# Designing a two-helix minibinder against a YlbF family regulator

The target is a YlbF family regulator, and the face to be covered is mostly helical. Its chemistry is mixed. Methionine, leucine, isoleucine and valine side chains offer a greasy surface that rewards close packing, but lysines, arginines, aspartates and glutamates are scattered among them, and two tyrosines present both a ring and a hydroxyl. A short glycine-containing loop adds exposed backbone. A binder must therefore bury enough hydrophobic surface to hold on while giving the charged and polar groups suitable partners.

The structures and outcomes below are all computed, not measured: they rest on a model's score for the interface, and whether any of these designs binds is unknown.

Target sequence: MTFDEAIQQHKDNLTKNLSEFGEGHRLNRLHKEIDSNAADYEYYFNAGQQAQQAKVEELQTLYTQQGINMLKMQKRVDAVIIEIENMYLSGAIGFDTVKKLEQALKGE

Starting binder sequence: SEEELIQQLNQQLEQQLEQLMQLIIEFLMFIRKKGKGKKGKKKKKKGEKEEEAKEMLELIKEAIAQFNEQFQQMREQLQ

The predicted pose of the binder on its target:
């Protein structure tokens, strides 16, 4: 939504709400007041839009970092699975134990 | 806030992963020592060593289940 669209929507709402009471002078005064303050309104509207965009970008960065952290954790789990398999091959633990640990680490 | 929730979930997942790794390492070290015997120490009875291994496996299974649950929750947050 652009600033001009937001201002026009507000003016349209005022027209809808006030024209049914026959108060054309009041409606005109309100529209003039909106127009005379429009530069200040636009400043705050743009500042709010910029703050919202900055928050979106911050959240996107957090999600990317979370994905990287999860990949690092998965690599650690994979390394433990490899160590368990090596112990099975050496005869240190039995096949059933290795299979159960591997299935649980993979979420199967 | 959403940022705080994500950070809390990440910290919980890291803690559960460390607990899981610690339990698995301790179990593997326990199994490796079973085959070598210790210098100057009495061997535990066969039933006591087998029961201790079963208890360690149950703790590992619980930790794996908790880790997988938290991992799935975090994966859903990234979508």
């Amino acid at each position: 939504m652009t600033f001009d669209e937001a201002i026009q929507q507000h003016k349209d709402n005022l027209t809808k709400n006030l024209s049914e009471f026959g108060e054309g002078h009041r409606l005109n005064r309100l529209h003039k007041e909106i127009d005379s303050n429009a530069a200040d309104y636009e400043y705050y509207f743009n500042a709010g839009q910029q703050a919202q965009q900055a928050k979106v970008e911050e959240l996107q960065t957090l999600y990317t970092q979370q994905g990287i952290n999860m990949l690092k954790m998965q690599k650690r789990v994979d390394a433990v699975i490899i160590e368990i398999e090596n112990m099975y091959l050496s005869g240190a633990i039995g096949f059933d134990t290795v299979k159960k640990l591997e299935q649980a680490l993979k979420g199967e | 806030s959403e940022e705080e929730l994500i950070q809390q979930l990440n910290q919980q997942l890291e803690q559960q992963l460390e607990q899981l790794m610690q339990l698995i390492i301790e179990f593997l070290m326990f199994i490796r020592k079973k085959g070598k015997g210790k210098k100057g120490k009495k061997k535990k009875k066969k039933g006591e060593k087998e029961e201790e291994a079963k208890e360690m496996l149950e703790l590992i299974k619980e930790a794996i289940a908790q880790f997988n649950e938290q991992f799935q929750q975090m994966r859903e947050q990234l979508q």

On the target, the helical part of the site runs from Lys55 to Tyr88 and from Phe95 to Leu105, with Gly91, Ile93 and Gly94 in the loop between. The binder is a 79-residue minibinder: two long helices joined by a loop rich in lysine and glycine. The starting binder is not placed reliably on the target, so its contacts cannot be assigned. It serves as the first incumbent, the design each trial must beat.

## 1. Ile31Ala + Leu57Phe + Phe71Ile

Ile31 sits near the end of the binder's first helix; Leu57 and Phe71 are in the second. Ile31Ala removes most of a greasy side chain, Leu57Phe introduces an aromatic ring, and Phe71Ile takes one away. What the old residues touch is unknown, because the incumbent has no reliable pose.

The combination is disfavored by the calculation, and the starting binder remains the incumbent. The variant has no dependable pose either, so the contacts cannot say which mutation does the harm.

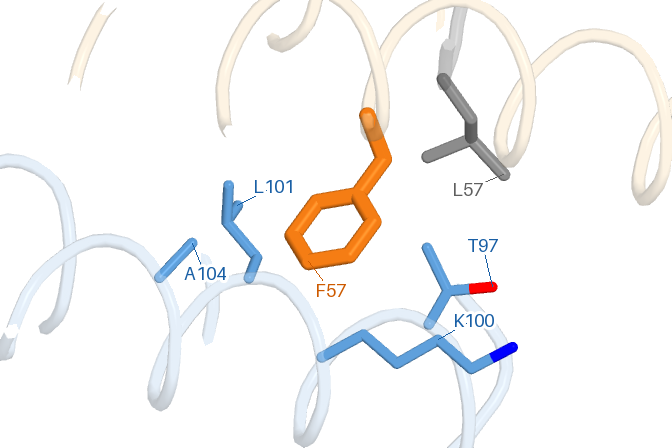
Close-up of Leu57Phe, with the old side chain in gray, the new one in orange and target residues Thr97, Lys100, Leu101 and Ala104 in blue. These views use one predicted model apiece and draw its polar contacts as dashes; the discussion ignores those that don't recur across predictions.

## 2. Leu20Gln + Ile31Ala + Ile64Tyr

Leu20 and Ile31 lie on the first helix, Ile64 on the second. Leu20Gln swaps a greasy side chain for a polar one, Ile31Ala trims as before, and Ile64Tyr adds a bulky ring with a hydroxyl. The old contacts are still unassigned.

This set underperforms in silico, and the incumbent is unchanged. Again no trustworthy pose emerges. Two of the three mutations reduce hydrophobic surface, which may contribute, but the trial does not separate them.

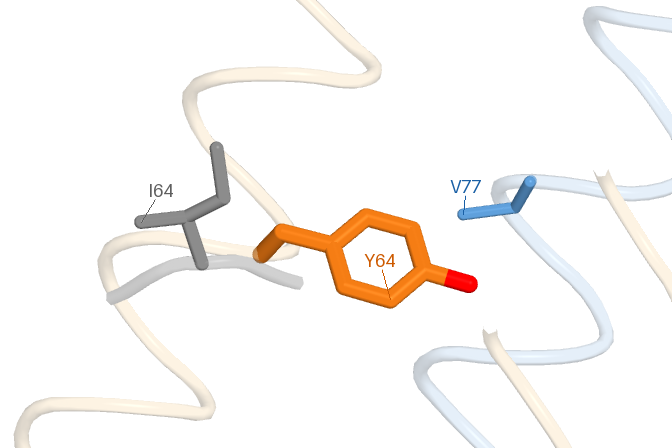
Close-up of Ile64Tyr with target residue Val77, the old binder laid onto the new pose.

## 3. Leu13Asp + Leu28Tyr

Both positions are on the first helix. Leu13Asp puts a negative charge where there was a hydrophobic side chain; Leu28Tyr replaces a compact aliphatic group with a larger aromatic one. Neither leucine has a known partner at this stage.

The pair is inferior by the score, so the starting binder stays in place. The pose remains uncertain. A buried aspartate would pay a high cost for losing water, a plausible reason if Leu13 faces the target or the binder's own core.

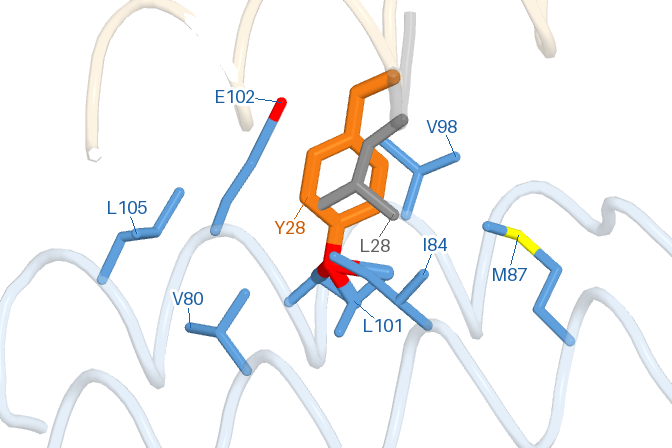
Close-up of Leu28Tyr with target residues Val80, Ile84, Met87, Val98, Leu101, Glu102 and Leu105, the old binder laid onto the new pose.

## 4. Asn10Arg + Arg32Gln + Leu78Pro

Asn10 and Arg32 are toward opposite ends of the first helix, and Leu78 is almost the last residue of the second. The mutations add one positive charge, remove another, and place a proline near the chain's end. No old contact can be named.

The predicted effect is negative, and the incumbent holds. The new side chains have no reliable contacts to examine, so the result stays unexplained. With three chemically unrelated changes made together, none can be singled out.

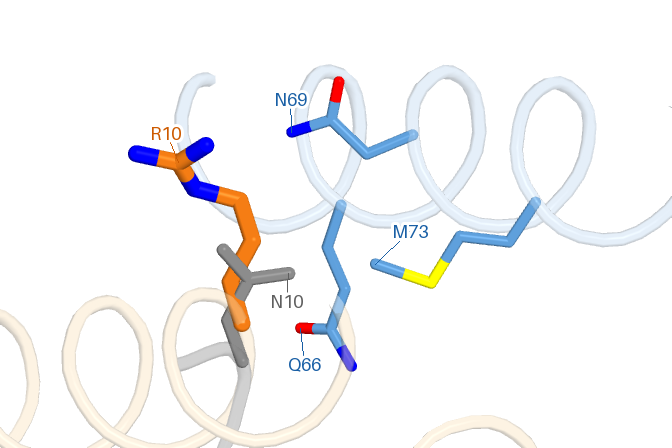
Close-up of Asn10Arg with target residues Gln66, Asn69 and Met73.

## 5. Leu13Phe + Ile31Leu

These two first-helix mutations both keep hydrophobic character. Leu13Phe adds bulk and a ring, while Ile31Leu moves the branch point one carbon farther from the backbone. The incumbent still offers no assignable contacts for either residue.

By the score, the pair is inferior to the starting binder, which is kept. No confident placement appears. The likely message is that greasiness alone is not enough and shape matters too, though the contacts cannot confirm it.

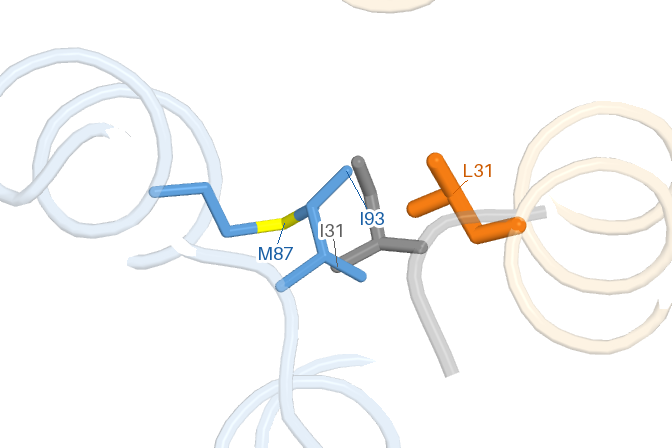
Close-up of Ile31Leu with target residues Met87 and Ile93, the old binder laid onto the new pose.

## 6. Ile6Val + Leu17Phe

Both residues lie on the first helix. Ile6Val trims a single carbon; Leu17Phe exchanges an aliphatic side chain for a larger, flat aromatic one. As before, the old residues have no contacts that can be trusted.

The pair outperforms the incumbent in silico by a large margin and becomes the new incumbent. Now the pose is confident. Val6 packs against the target's Tyr63, and Phe17 lies against Met73, Arg76 and Val77. The ring's broad nonpolar surface probably suits that patch, but the two mutations arrive together and the credit cannot be divided.

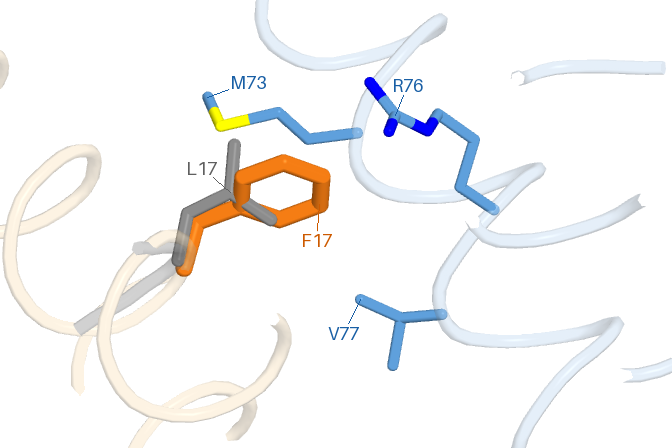
Close-up of Leu17Phe with target residues Met73, Arg76 and Val77, the old binder laid onto the new pose.

## 7. Glu2Phe + Met21Phe + Glu58Asp

With a pose in hand, old contacts can be read. On the first helix, Glu2 only grazes the target's Tyr63, while Met21 packs on Leu105. On the second, Glu58 hydrogen-bonds to Tyr88. The mutations bring in two aromatic rings and shorten one acid by a carbon.

The calculation strongly disfavors the set, and the design with Val6 and Phe17 is retained. The confident pose is gone, and with it any new contacts. Asp58 may be too short to reach Tyr88, but the phenylalanines could be equally responsible.

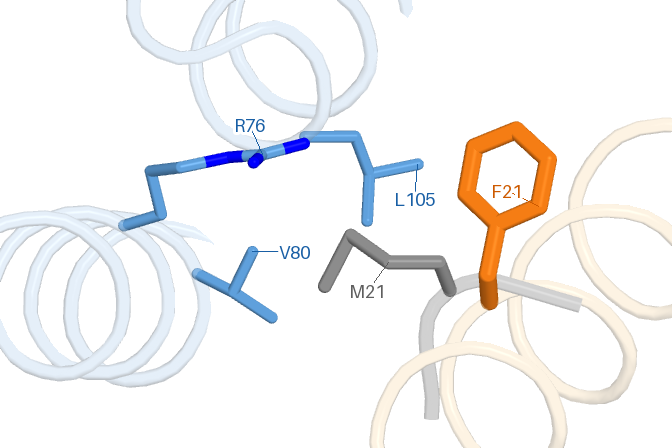
Close-up of Met21Phe with target residues Arg76, Val80 and Leu105.

## 8. Leu13Val + Leu28Tyr + Leu78Tyr

All three leucines touch the target in the incumbent. Leu13 packs on Met73, Leu28 on Val98, Leu101 and Glu102, and Leu78, near the end of the second helix, on Tyr63. One is made smaller and two become tyrosines.

The predicted effect is negative, and large; the incumbent stays. No reliable pose survives. Three hydrophobic contacts are changed in size at once, so a poorer fit is the natural inference, without a single culprit.

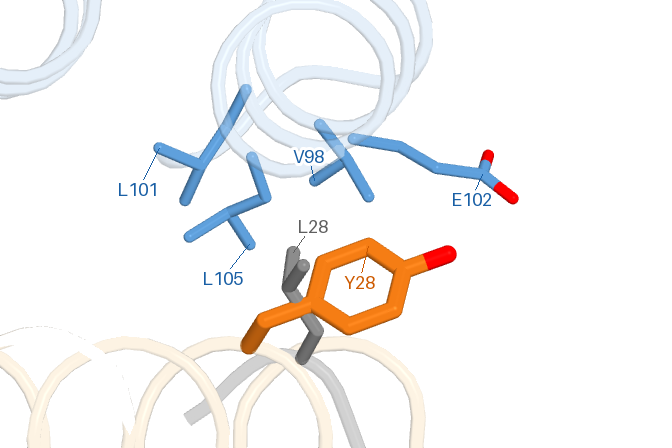
Close-up of Leu28Tyr with target residues Val98, Leu101, Glu102 and Leu105.

## 9. Ala53Val + Ile60Met + Phe71Tyr

These mutations are all on the second helix. Ala53 lightly brushes the target's Ile93, Ile60 packs on Ile84, and Phe71 packs on Met70 and Gln74. Each replacement is conservative: a slightly larger aliphatic group, a more flexible one, and a ring with an added hydroxyl.

Even so, the variant ranks far below the incumbent in silico and is not carried forward. The pose becomes unreliable. The old contacts do not explain so large a drop from such modest changes, and the trial does not show which one matters.

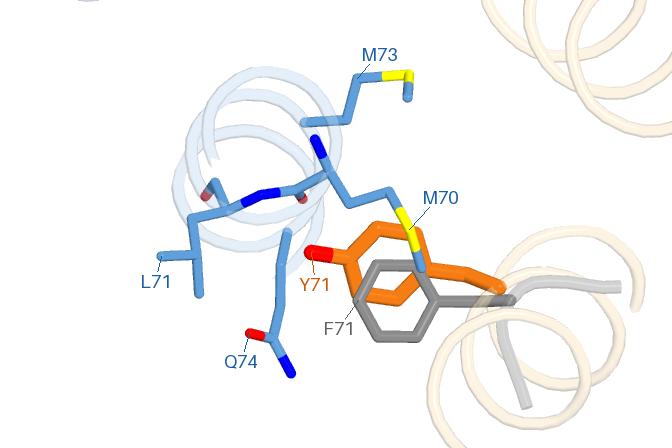
Close-up of Phe71Tyr with target residues Met70, Leu71, Met73 and Gln74, the variant laid onto the earlier design's pose.

## 10. Glu2Met + Phe17Asn

Glu2, at the start of the first helix, makes only slight contact with Tyr63. Phe17, farther along, packs on Met73, Arg76 and Val77. The first mutation trades charge for a flexible greasy side chain; the second trades a ring for a small polar amide.

The pair is greatly inferior by the score, leaving the incumbent in place. No confident pose remains. Asparagine cannot replace the nonpolar surface of Phe17, which is the likelier source of the loss given how little Glu2 touches, though the trial does not isolate it.

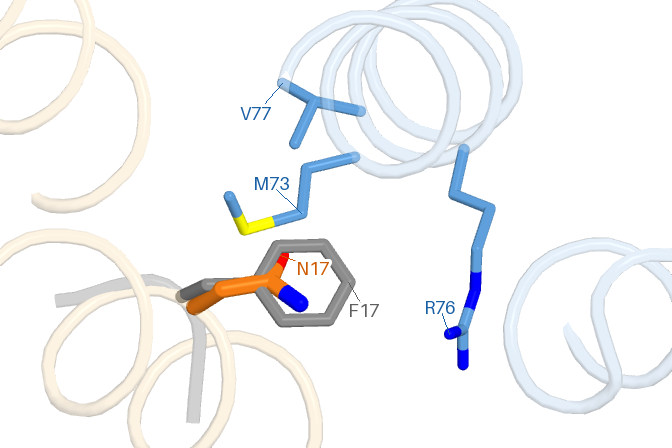
Close-up of Phe17Asn with target residues Met73, Arg76 and Val77, the variant laid onto the earlier design's pose.

## 11. Phe17Ala + Met21Ile

These residues sit one helical turn apart on the first helix. Phe17 covers Met73, Arg76 and Val77; Met21 packs on Leu105. Alanine leaves only a methyl group at 17, and isoleucine puts a stiffer, branched side chain at 21.

Here too the calculation comes down heavily against the change, and the incumbent survives. The pose is lost again. Alanine is nonpolar but far too small to fill the space of a phenylalanine, so missing bulk at 17 is a reasonable inference, with Met21Ile a possible contributor.

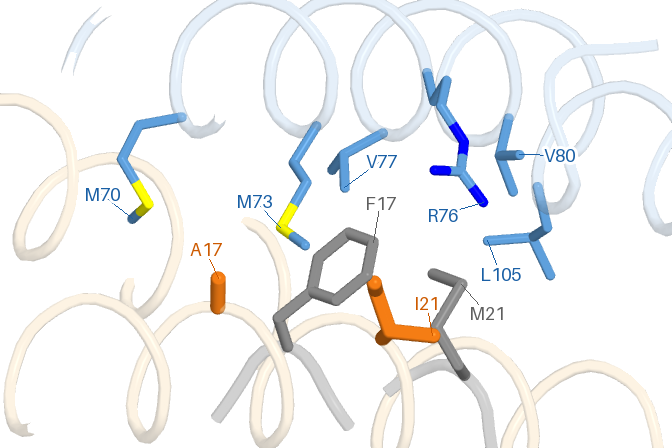
Close-up of Phe17Ala and Met21Ile with target residues Met70, Met73, Arg76, Val77, Val80 and Leu105.

## 12. Ile25Asn + Glu50Arg + Phe71Lys

Ile25, on the first helix, packs on Leu105. Glu50, early in the second, has no lasting target contact, and Phe71 packs on Met70 and Gln74. The mutations introduce an amide, reverse a charge, and replace a ring with a long, positively charged chain.

The combination is favored by the calculation and becomes the incumbent. Asn25 still packs on Leu105, Arg50 just reaches Gly91, and Lys71 packs on Met70 while hydrogen-bonding to Gln74. Elsewhere, the salt bridge between the binder's Glu3 and the target's Lys55 disappears. Lysine probably suits position 71 because its carbon chain can lie on methionine while its amine meets a polar neighbor; the gain still belongs to all three mutations.

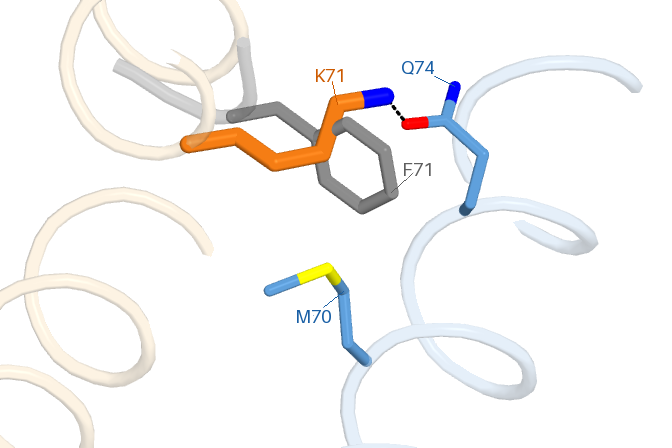
Close-up of Phe71Lys with target residues Met70 and Gln74.

## 13. Gly35Glu + Lys54Tyr + Asn68Glu

Gly35 is in the connecting loop and touches nothing on the target. Lys54 and Asn68, both on the second helix, make only passing contact with Tyr88 and Gln74 respectively. The mutations add two acids and an aromatic ring.

The trio is superior by the score and is carried forward. Tyr54 now packs on Met87, Tyr88 and Ile93, and its side chain hydrogen-bonds to the backbone of Met87 and Ala92. Glu68 hydrogen-bonds to Gln74, despite lying near the like-charged Asp78, while Glu35 remains free of the target. Leu20 loses its packing on Val77. Tyrosine's mix of ring and hydroxyl plausibly fits this partly greasy, partly polar corner, though the trial does not test it alone.

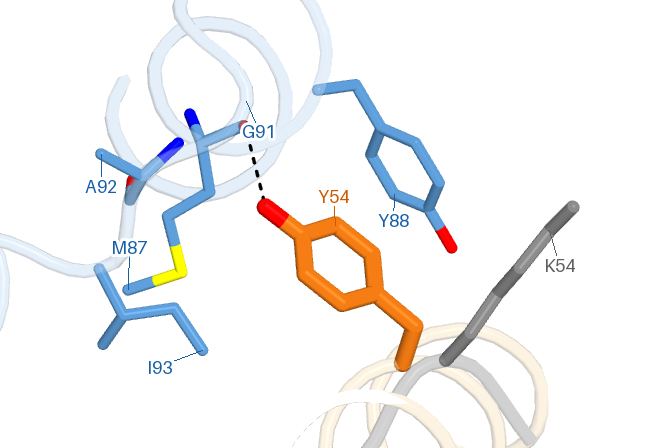
Close-up of Lys54Tyr with target residues Met87, Tyr88, Gly91, Ala92 and Ile93.

## 14. Glu14Lys + Ile31Pro + Arg50Asp

On the first helix, Glu14 hydrogen-bonds to Asn69 and packs on Met73, and Ile31 packs on Ile93. On the second, the side chain of Arg50 hydrogen-bonds to the backbone of Gly91. Two mutations reverse charge; the third places a proline within a helix.

The set underperforms in silico, and the incumbent is retained. Lys14 merely skims Met73, while Pro31 and Asp50 have no lasting target contact. All three anchors are weakened or lost together, which is reason enough for the drop without ranking their shares.

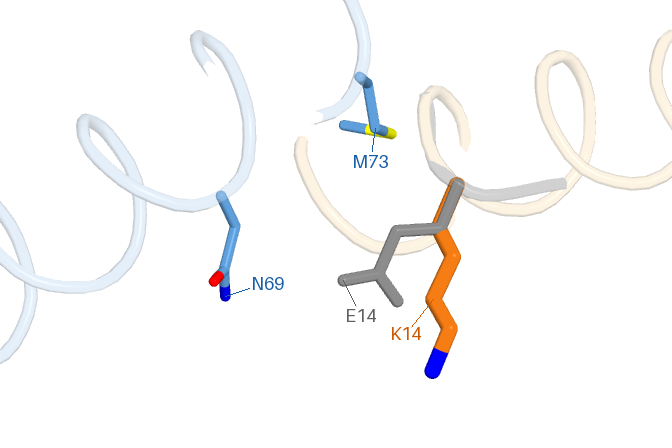
Close-up of Glu14Lys with target residues Asn69 and Met73.

## 15. Met21Glu + Leu28Ile

Both positions are on the first helix. Met21 packs on Leu105, and Leu28 on Val98, Leu101 and Glu102. One mutation puts an acid in place of a greasy side chain; the other keeps the same atoms but moves the branch closer to the backbone.

The predicted effect is positive, and this pair defines the new incumbent. Glu21 forms a salt bridge with the target's Arg76 and still packs on Leu105. Ile28 keeps only Glu102, but nearby Ile31 gains Gly94 and Val98, and Arg32 gains Phe95. In exchange, Asn25 loses its packing on Leu105, Phe27 its packing on Ile93, and Tyr54 its hydrogen bond to the backbone of Met87. The pairing of opposite charges at Glu21 is a likely benefit, although the shifts around Ile28 may matter as much.

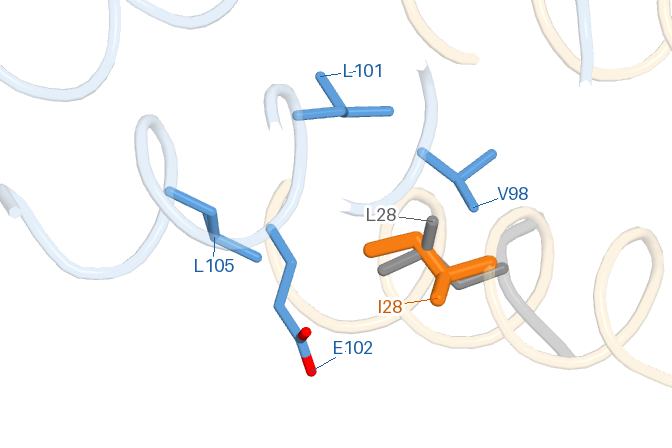
Close-up of Leu28Ile with target residues Val98, Leu101, Glu102 and Leu105.

## 16. Glu3Ala + Ile31Val

Glu3, near the start of the first helix, forms a salt bridge with Lys55 and packs on Leu59 and Leu62, but also sits close to the like-charged Glu58. Ile31 packs on Ile93, Gly94 and Val98. Both mutations shorten the side chain.

The calculation finds essentially no difference, so the incumbent stays. Ala3 does no more than brush Tyr63, whereas Val31 keeps all three of Ile31's partners. Glu3's attraction to Lys55 may be largely offset by repulsion from Glu58, which would make its removal cheap.

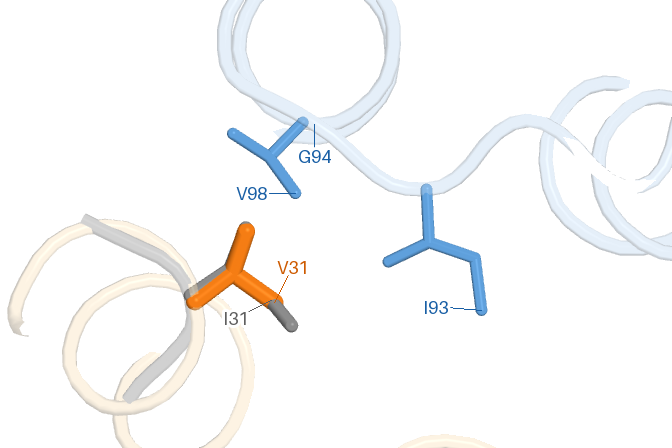
Close-up of Ile31Val with target residues Ile93, Gly94 and Val98.

## 17. Gln11Ala + Arg75Gln + Gln77Ala

Gln11 is on the first helix, Arg75 and Gln77 near the end of the second. None has a lasting contact with the target. The mutations replace two amides with methyl groups and remove one positive charge.

By the score the variant is on a par with the incumbent, which is kept. Ala11 and Ala77 still touch nothing, Gln75 comes just within reach of Met70, and Lys71 adds packing on Gln74. Positions that face away from the target can probably change with little predicted effect on binding.

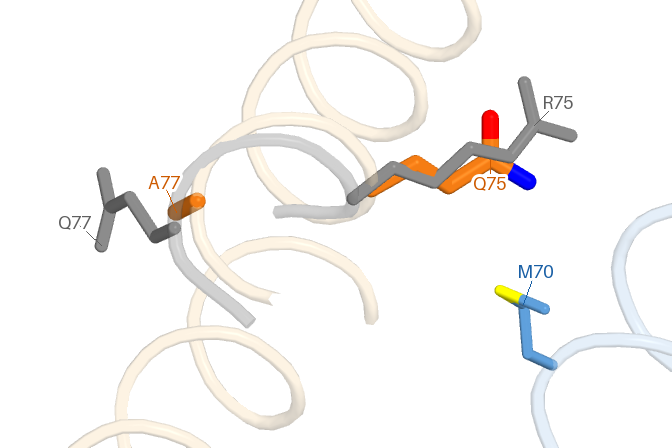
Close-up of Arg75Gln and Gln77Ala with target residue Met70.

## 18. Phe17Gln + Ile24Trp + Phe67Val

Phe17 packs on Met73, Arg76 and Val77. Ile24, also on the first helix, packs on Val80, Leu101 and Leu105, and Phe67, on the second, on Met73 and Val77. The mutations replace a ring with an amide, an isoleucine with the largest natural side chain, and another ring with a small aliphatic group.

The set is very strongly disfavored by the calculation, and the incumbent holds. The confident pose vanishes. Two rings that share Met73 and Val77 go at once while a bulky tryptophan enters beside them, so poor packing is the probable cause, not assignable to one mutation.

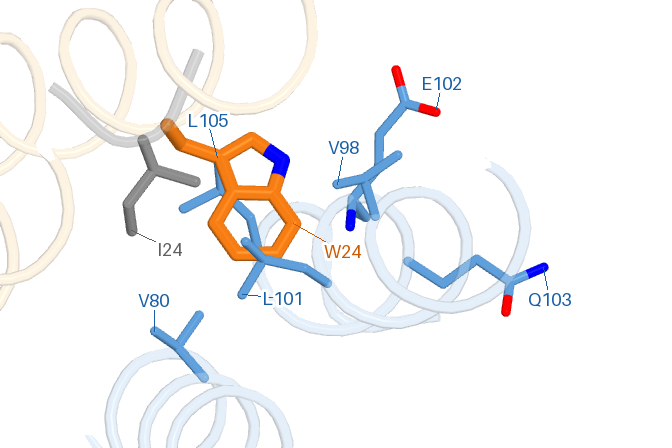
Close-up of Ile24Trp with target residues Val80, Val98, Leu101, Glu102, Gln103 and Leu105, the variant laid onto the earlier design's pose.

## 19. Asn25Tyr + Arg32Leu + Ile64Val

Asn25 scarcely meets Leu105. Arg32, at the far end of the first helix, packs on Phe95 and forms a salt bridge with Glu102. Ile64, on the second helix, packs on Ile81. The mutations add a ring, exchange a charge for a greasy side chain, and trim one carbon.

The variant neither outperforms nor underperforms the incumbent in silico, and it is not adopted. Tyr25 packs more firmly on Leu105, Leu32 packs on Phe95 and Val98 but gives up the salt bridge, and Val64 keeps Ile81. Added hydrophobic contact may simply balance the lost charge pairing.

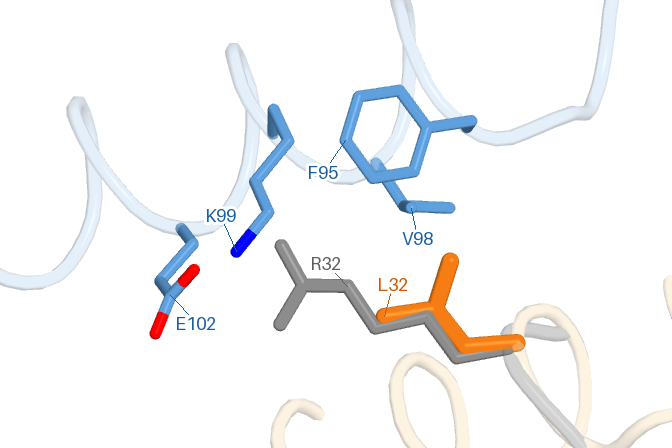
Close-up of Arg32Leu with target residues Phe95, Val98, Lys99 and Glu102.

## The best design and what this target wants

The best design overall is the incumbent set in trial 15. It combines Ile6Val, Leu17Phe, Met21Glu, Ile25Asn, Leu28Ile, Gly35Glu, Glu50Arg, Lys54Tyr, Asn68Glu and Phe71Lys, and it is far superior to the starting binder by the score, with a confident predicted interface.

Final binder sequence: SEEELVQQLNQQLEQQFEQLEQLINEFIMFIRKKEKGKKGKKKKKKGEKREEAYEMLELIKEAIAQFEEQKQQMREQLQ

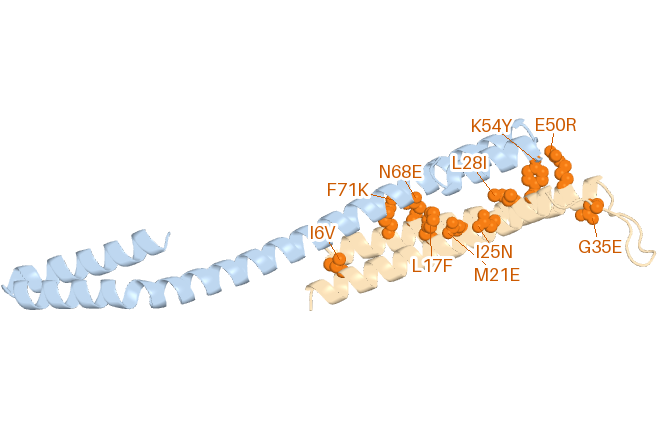
The whole final complex, with the target in pale blue, the binder in pale orange and the side chains that differ from the start as orange spheres.

The predictions favor a greasy spine flanked by well-matched polar contacts. At its center, binder position 17 wants a large aromatic ring against the target's Met73, Arg76 and Val77. Alanine, asparagine and glutamine there all fall in heavily disfavored sets, though always with other mutations. Phe67 supports the same patch. Leu13 covers Met70 and Met73, and aspartate, phenylalanine and valine at that position all appear in losing combinations.

Farther along the first helix, medium-sized aliphatic side chains look best. Ile24 fills the space by Val80, Leu101 and Leu105, and tryptophan there belongs to a failed set. Position 28 takes isoleucine in a favored pair, whereas tyrosine is in two disfavored ones. Position 31 tolerates valine beside Ile93, Gly94 and Val98, while alanine, leucine and proline all occur in losing trials. On the second helix, Leu57, Ile60 and Ile64 cover Ile81, Ile84, Met87 and Tyr88, and valine at 64 appears acceptable.

Around this spine, the polar side chains should match their neighbors. The predictions favor an acid at 21 for Arg76, arginine at 50 for the backbone of Gly91, tyrosine at 54 for Tyr88 and Ile93, glutamate at 58 for Tyr88, and glutamate at 68 with lysine at 71 for Gln74. Each rests on combined mutations or on contacts alone, so these are leads, not proofs. Positions 3, 11, 75 and 77 seem forgiving, and so do 25 and 32 for the changes in trial 19.

What to avoid is polarity or lost bulk at the central aromatic position, oversized rings among the snug aliphatic ones, proline within the helices, and several changes to the packed core at once.